# Substitutions in a minibinder against a PRD domain-containing protein

The target was a PRD domain-containing protein from Lactobacillaceae.

Target sequence: MVGKLPINSKYRSAIKKLTSIVTYQLAIDIDRESLDYNRFVTHLKFFWQYMMYNNEKQSIGDLSNDMLAIIKGKKVAAYECALKIKTFIHQTYNYDLSNEDLLYMTIHIARITENTGRQHDEV

Starting binder sequence: QDEFEAELEHALPVFEDSKEEAREIFPGSSPEMLRRVLRMLEFQYEFFIRQLRLERLEALAEAAQ

The predicted pose of the binder on its target:
């Protein structure tokens, strides 16, 4: 059974918590007044609204496991962060992110780390 | 309205960023995987824009009361 996700009224709180998970897990120190921070938050909103509020999500079916294996190998830190978010969402909203959800979440998280100039913290 | 315009301004670059990341992750050795991921990222963008427009309409309706 897939639990129901919150509607817009709880959206801001969820995004704030996701922001905290990502910044803590990836050791990101980012200026909240910067364009980079705004784009960081927008990546999280992008994922959140589609994955959590769209009941007509498409599945990529048989490819999802193969794609997930590729992204785990290339973006392990972002993938591990996505797993922490999956746990938070399950515990807080009784909703299980699928492997496909993890794939798209990891793409957004990986881009955040490349956009914020975290060169001194990563390879 | 300023918040709505700001979110619209950020949505397109975020969509382009996510596509670029997908191309970095899934190179030409997996063209079907890349095509599928890019299609889904486009759906995410379209849905995000639709939700922003709905939120704006709801806010305008509340302000008119």

Every structure here was generated by a model, and every effect on binding was computed from those structures rather than measured.

1. The first design put glutamate in place of Ala22 and arginine in place of Glu24, both in the binder's first helix. Predicted affinity fell sharply relative to the starting design, which remained the current lead. Ala22 had made no consistent contact, while Glu24 had formed a salt bridge with the target's Arg111 and lain near its Glu114. The variant could not be placed on the target reliably. An arginine facing Arg111 may have been repelled, but the new charge at position 22 could also have been responsible.

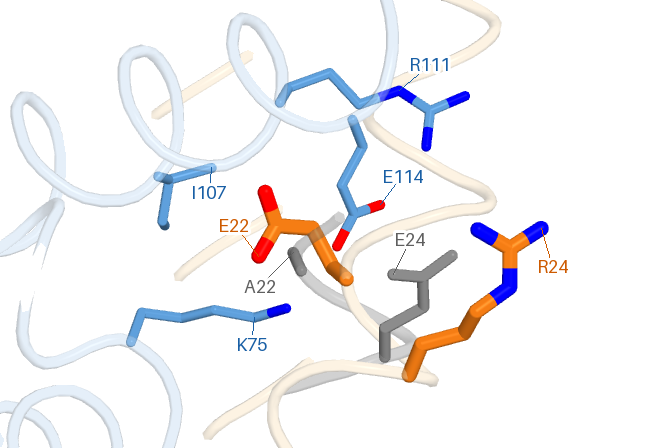
Arginine in place of Glu24 and glutamate in place of Ala22, overlaid on the earlier design's pose, with old side chains in gray, new ones in orange and the target's Lys75, Ile107, Arg111 and Glu114 in blue. The close-ups each come from a single predicted structure, whose polar contacts are dashed; the text follows the consensus of the predictions, so the two can differ.

2. Isoleucine in place of Val14 and tryptophan in place of Asp17, in the first helix, came with aspartate in place of Glu32 in the second. The combination was predicted to weaken binding and was dropped. Val14 had rested against the target's Thr42, His43 and Phe46, whereas isoleucine met Arg39 and His43. Tryptophan still lay against the target's Arg111 but lacked the aspartate's salt bridge to it and hydrogen bond to Asn115. Position 32 only grazed the target in either form. The binder's Glu24 also lost its bridge to Arg111, so the bulkier residues may have disturbed the helix's fit.

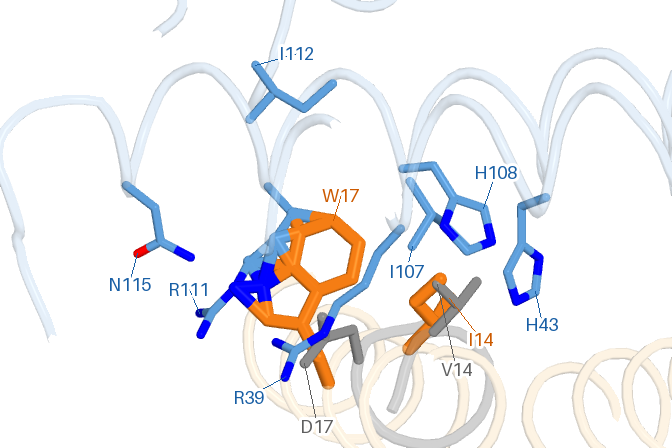
Isoleucine in place of Val14 and tryptophan in place of Asp17, shown with the target's Arg39, His43, Arg111 and Asn115.

3. Glutamate in place of Ile25, at the end of the binder's first helix, was predicted to be severely damaging, and the current lead stood. The isoleucine had nestled against the target's Ile71 and Lys75, with a backbone hydrogen bond to Lys74. With glutamate, no dependable binding arrangement emerged. Nearby lysines might seem to invite an acid, but their long side chains also offer nonpolar surface. This lone substitution suggested that the site needed hydrophobic contact more than an opposite charge.

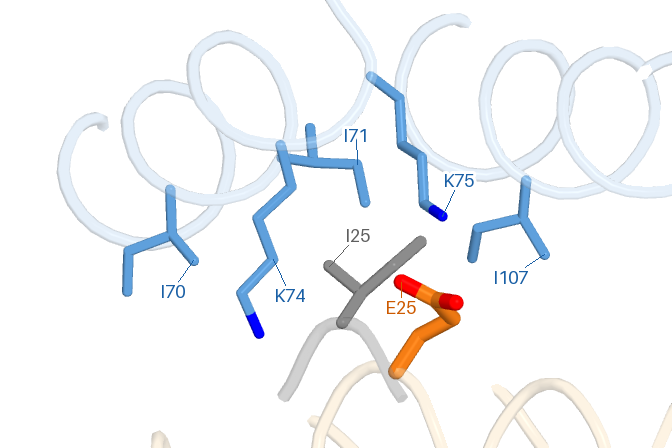
Glutamate in place of Ile25, shown with the target's Ile71, Lys74 and Lys75.

4. Next came valine in place of Tyr45 and aspartate in place of Glu58, both in the binder's second helix. Predicted affinity fell, and neither was kept. Tyr45 had leaned on the target's Phe46, Glu58 had no lasting partner, and the variant's position on the target was uncertain. Losing an aromatic ring beside Phe46 was a plausible cause, although both new residues also tend to favor a helix less than those they replaced.

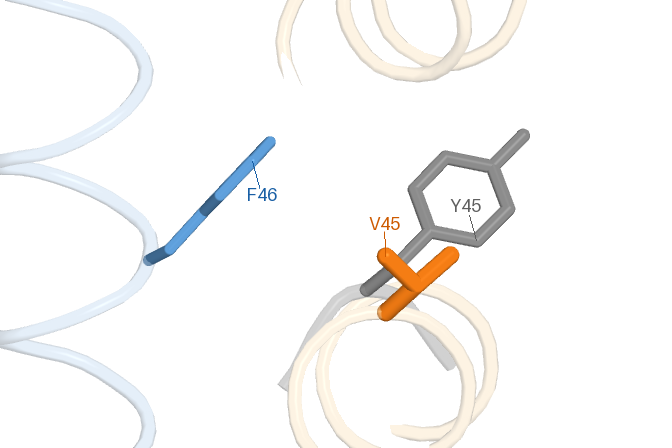
Valine in place of Tyr45, shown with the target's Phe46.

5. This design carried aspartate in place of Glu21 in the first helix, with alanine in place of Tyr45 and tyrosine in place of Phe47 in the second. Together they were predicted to be damaging, leaving the current lead unchanged. Glu21 had bridged to the target's Lys75 while lying along Ile107, Ala110 and Arg111. The shorter aspartate reached only Arg111, forming a salt bridge there. Alanine gave up the contact with the target's Phe46, and the new tyrosine kept Gln49 but lost Tyr53. Each position surrendered something, so the cost could not be assigned to one.

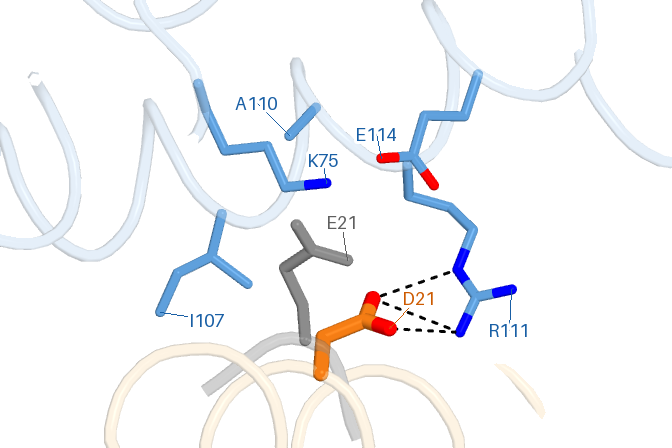
Aspartate in place of Glu21, shown with the target's Lys75, Ile107, Ala110 and Arg111.

6. With tyrosine in place of Glu7 and arginine in place of Asp17, both in the binder's first helix, predicted affinity dropped steeply. The design was set aside. Glu7 had paired with the target's Lys45, and Asp17 with its Arg111, and the model found no convincing placement without them. Beyond removing those acids, the substitutions put a long, positive side chain where it would face Arg111. Repulsion or crowding there may have contributed.

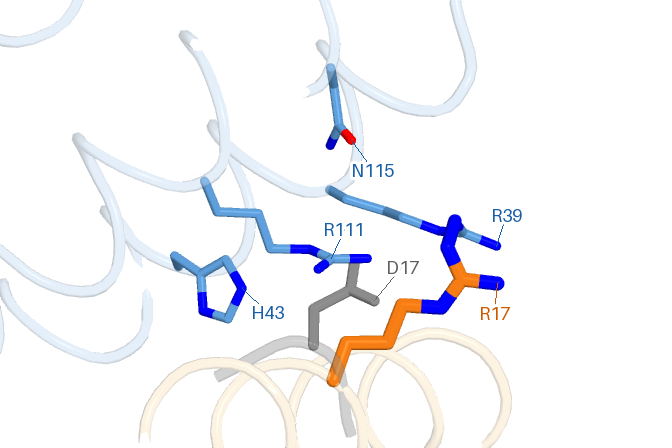
Arginine in place of Asp17, shown with the target's Arg39, His43, Arg111 and Asn115.

7. Valine in place of Glu21 and tyrosine in place of Ala22, in the first helix, were joined by asparagine in place of Glu58 in the second. They were predicted to weaken binding and were not carried forward. Valine touched the target's Arg111 but lost the glutamate's contacts with Lys75, Ile107 and Ala110. Tyrosine newly reached the target's Ile107 and hydrogen-bonded to His108, while position 58 stayed out of contact. The binder shifted, and its Val14 left the target's Phe46. The tyrosine's new contacts apparently did not make up for what was lost.

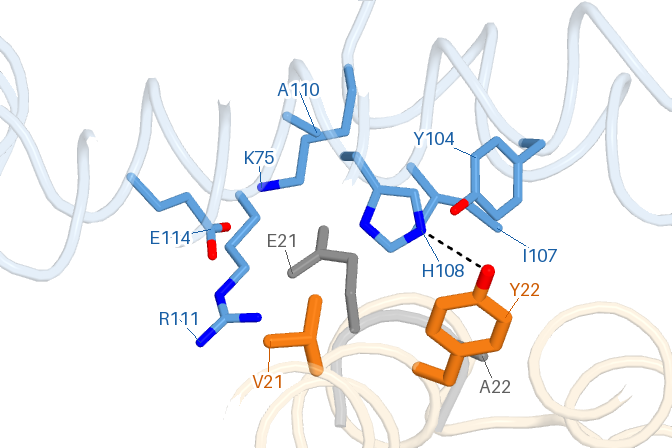
Valine in place of Glu21 and tyrosine in place of Ala22, shown with the target's Lys75, Ile107, His108 and Arg111.

8. Glutamate in place of Gln44, in the binder's second helix, raised predicted affinity, and this design became the current lead. Glutamine had sat against the target's Phe46 and Tyr50 and hydrogen-bonded to His108. Glutamate preserved all of that and also settled against the histidine. The two side chains are nearly the same shape, so the gain probably came from charge: a carboxylate is a strong hydrogen-bond acceptor, especially if its histidine partner is protonated.

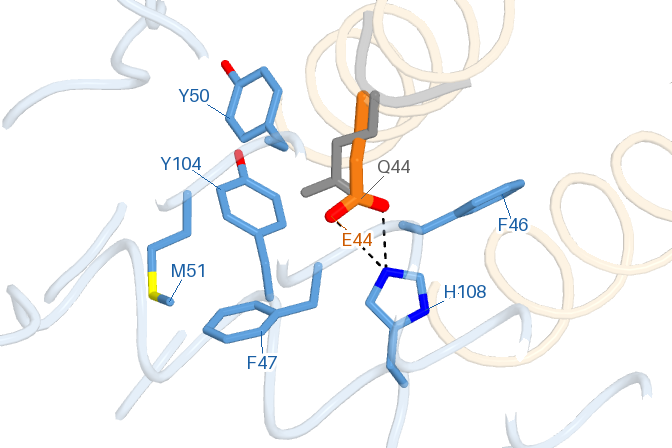
Glutamate in place of Gln44, shown with the target's Phe46, Tyr50 and His108.

9. Leucine in place of Ser18 in the first helix was paired with alanine in place of Arg36 in the second. The pair was predicted to strengthen binding, and both passed into the current lead. Serine had only brushed the target's His43, Ile107 and His108, whereas leucine fitted against them and reached Phe46 too. Alanine kept the arginine's contact with the target's Ile60 but not with Leu63. Filling an underused hollow with a hydrophobic side chain seemed the likelier source of the gain, though leucine was not tested alone.

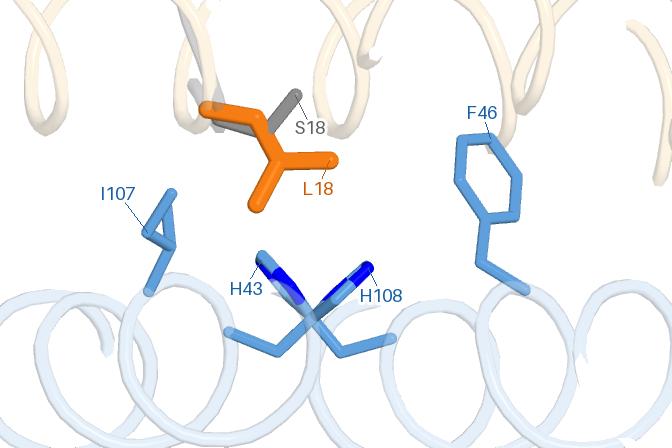
Leucine in place of Ser18, shown with the target's His43, Phe46, Ile107 and His108.

10. The binder's second helix received leucine in place of Phe47, glutamine in place of Phe48 and asparagine in place of Gln51. Predicted affinity fell heavily, and the current lead was retained. Phe47 had covered the target's Gln49, Tyr50, Tyr53 and Asn54, while Phe48 had met Lys45, Phe46 and Gln49. Gln51 had also touched the target's Gln49. The variant had no well-defined place on the target, perhaps because removing neighboring rings together took away too much of the contact surface.

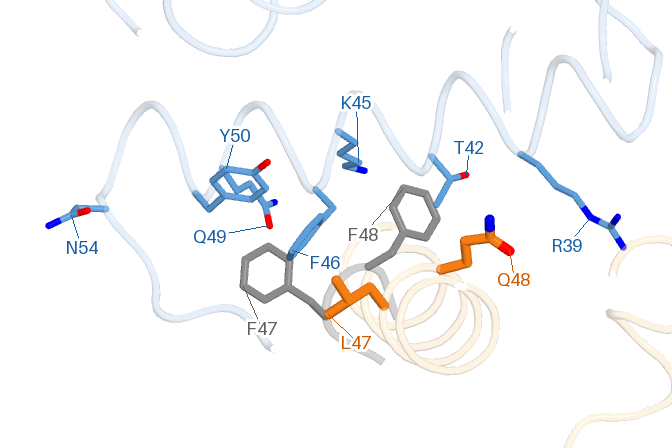
Leucine in place of Phe47 and glutamine in place of Phe48, shown with the target's Lys45, Phe46, Gln49, Tyr50 and Asn54.

11. Glycine in place of Asp17 in the first helix accompanied arginine in place of Met33 and glycine in place of Met40 in the second. The set was predicted to be advantageous and became the current lead. Arginine kept the methionine's contacts with the target's Met67 and Ile70 and turned its contact with Asp66 into a salt bridge. Gly17 gave up salt bridges to the target's Arg39 and Arg111, and Gly40 lost Ile60 and Leu103 and only skimmed Tyr104. The new charge pair may have helped, but the contacts did not explain why such losses were affordable. Since tryptophan and arginine at position 17 had appeared in losing designs, small size may have mattered more there than charge.

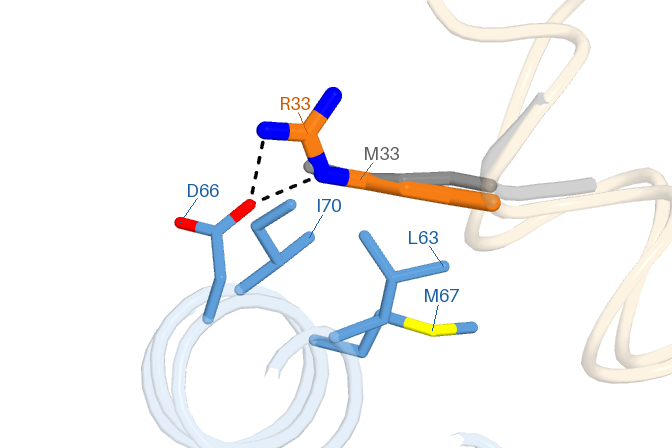
Arginine in place of Met33, shown with the target's Leu63, Asp66, Met67 and Ile70.

12. This design had isoleucine in place of His10 in the first helix, valine in place of Ser29 in the connecting loop and histidine in place of Phe48 in the second helix. Predicted affinity rose, and the current lead took on all three. Isoleucine retained contacts with the target's Asn38 and Thr42 and added Arg39. Valine reached the target's Met67, where serine had made no regular contact. His48 kept a ring against the target's Lys45 and Phe46 while hydrogen-bonding to Gln49, which a phenylalanine side chain cannot do. Any of these could have supplied the gain.

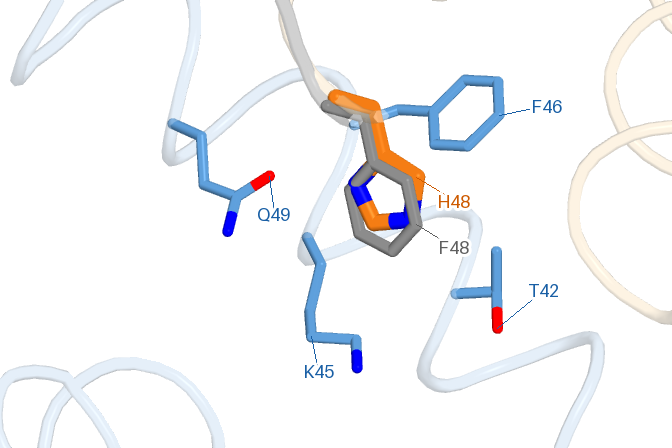
Histidine in place of Phe48, shown with the target's Lys45, Phe46 and Gln49.

13. Serine in place of Glu24 in the first helix and glycine in place of Phe43 in the second were predicted to be tolerated. With no clear difference, the current lead stayed. Glu24 no longer had a consistent partner by this stage, and serine merely approached the target's Lys74. Phe43 had lain against the target's Tyr50 and Gln58, while glycine hardly reached Tyr50. The ring apparently contributed little despite its place in the interface.

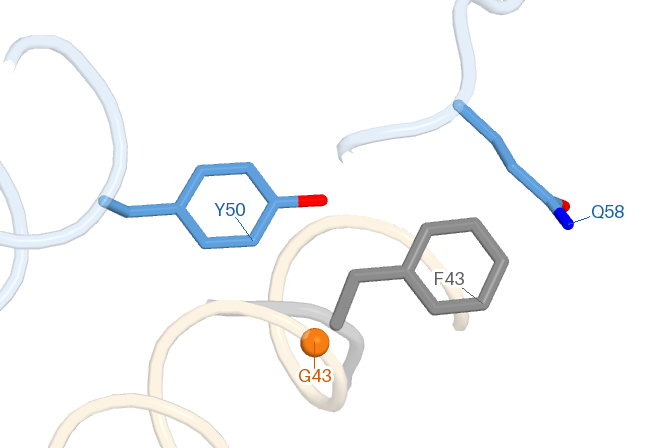
Glycine in place of Phe43, shown with the target's Tyr50 and Gln58.

14. Alanine in place of Pro13 in the first helix was combined with glycine in place of Phe43 and asparagine in place of Gln51 in the second. Predicted affinity held about level, and none was adopted. Proline had no steady partner, alanine just grazed the target's Arg39, and glycine again shed most of the ring's contact. Asn51 stayed against the target's Gln49 and added a hydrogen bond, while the binder's Glu7 lost its bridge to Lys45. Tolerance of asparagine here pointed to the phenylalanine substitutions as the likelier problem in design 10.

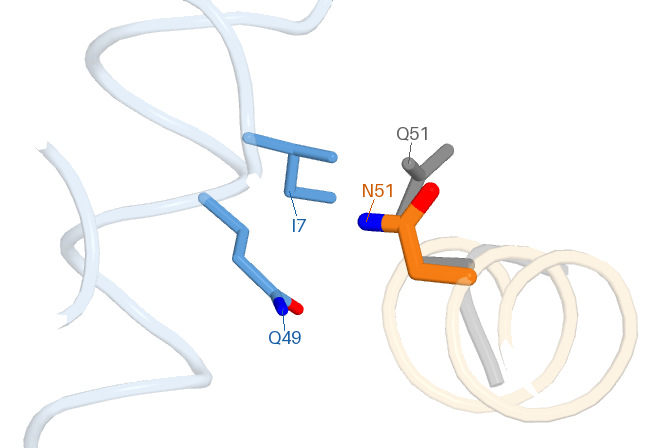
Asparagine in place of Gln51, shown with the target's Ile7 and Gln49.

15. On its own, alanine in place of Pro13 in the binder's first helix left predicted affinity essentially unchanged, and the current lead was kept. Neither residue held a contact with the target. The binder's Glu7 lost its salt bridge to Lys45, and its Gly17 lost a backbone hydrogen bond to Arg111. Alanine usually suits a helix better than proline, but any such benefit was negligible or offset.

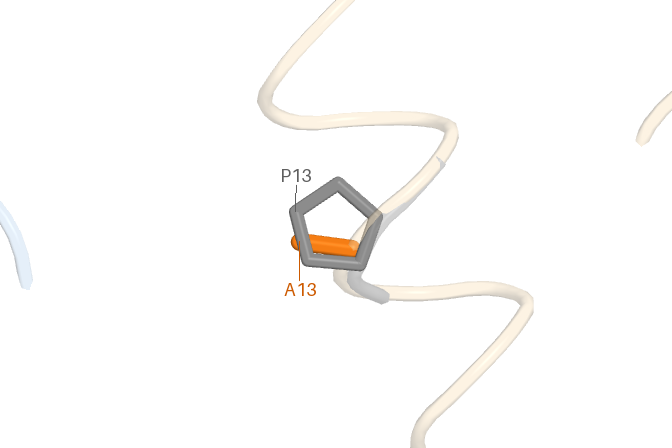
Alanine in place of Pro13, with no target residue near enough to be drawn.

16. Glycine in place of Ile25 in the first helix came with lysine in place of Leu41 and tyrosine in place of Glu55 in the second. They were predicted to weaken binding greatly and were discarded. Ile25 had engaged the target's Ile71, Lys74 and Lys75, Leu41 had rested on Tyr104, and Glu55 had hydrogen-bonded to Tyr11. The variant could not be positioned with any certainty. Losing the isoleucine's hydrophobic surface would fit design 3, though a charge at position 41 may have been costly as well.

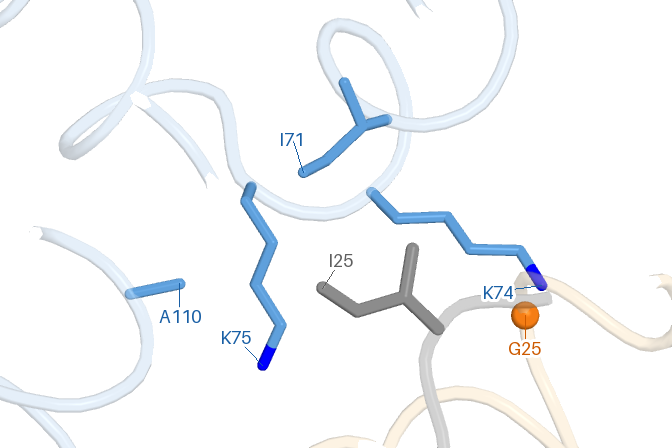
Glycine in place of Ile25, overlaid on the earlier design's pose, with the target's Ile71, Lys74 and Lys75.

The best design overall was design 12, which also carried the substitutions from designs 8, 9 and 11. Its interface was modelled with confidence, and its predicted affinity was far above that of the starting binder.

Final binder sequence: QDEFEAELEIALPVFEGLKEEAREIFPGVSPERLRAVLRGLEFEYEFHIRQLRLERLEALAEAAQ

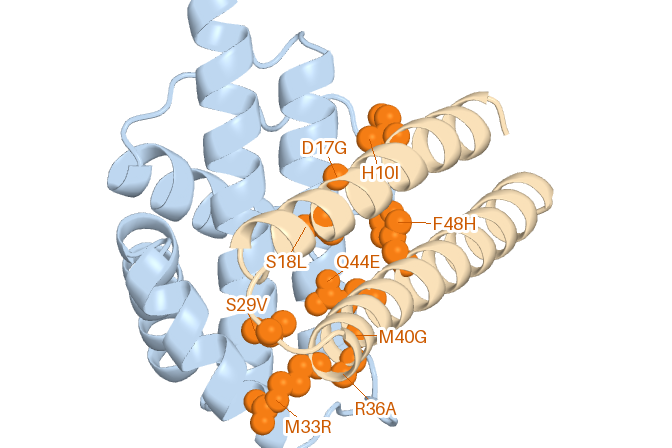
The whole final complex, with the target in pale blue, the binder in pale orange and side chains that differ from the start as orange spheres.

For this target, the predictions favored a largely hydrophobic binder face with a few well-placed polar groups. The clearest evidence came from substitutions made alone: isoleucine over glutamate at binder position 25, against the target's Ile71 and Lys75, and glutamate over glutamine at position 44, beside its His108.

Designs with several substitutions gave less certain support to the rest. They favored surrounding the target's Phe46 with the binder's Val14, Leu18, Tyr45 and a ring such as histidine at 48, with Phe47 alongside. They also favored a full-length glutamate at 21 for the target's Lys75 and Arg111, arginine at 33 for its Asp66, and nonpolar residues at 10, 29 and 41 for its Thr42, Met67 and Tyr104, respectively. Binder positions 13, 43 and 51 tolerated the changes tried, and 17, 36 and 40 could be small.

The predictions argued against bulk at binder position 17, arginine facing the target's Arg111 from 17 or 24, and shortening the side chain at 21. They also disfavored stripping the rings from 45, or from 47 and 48 together, and giving up the hydrophobic side chain at 25.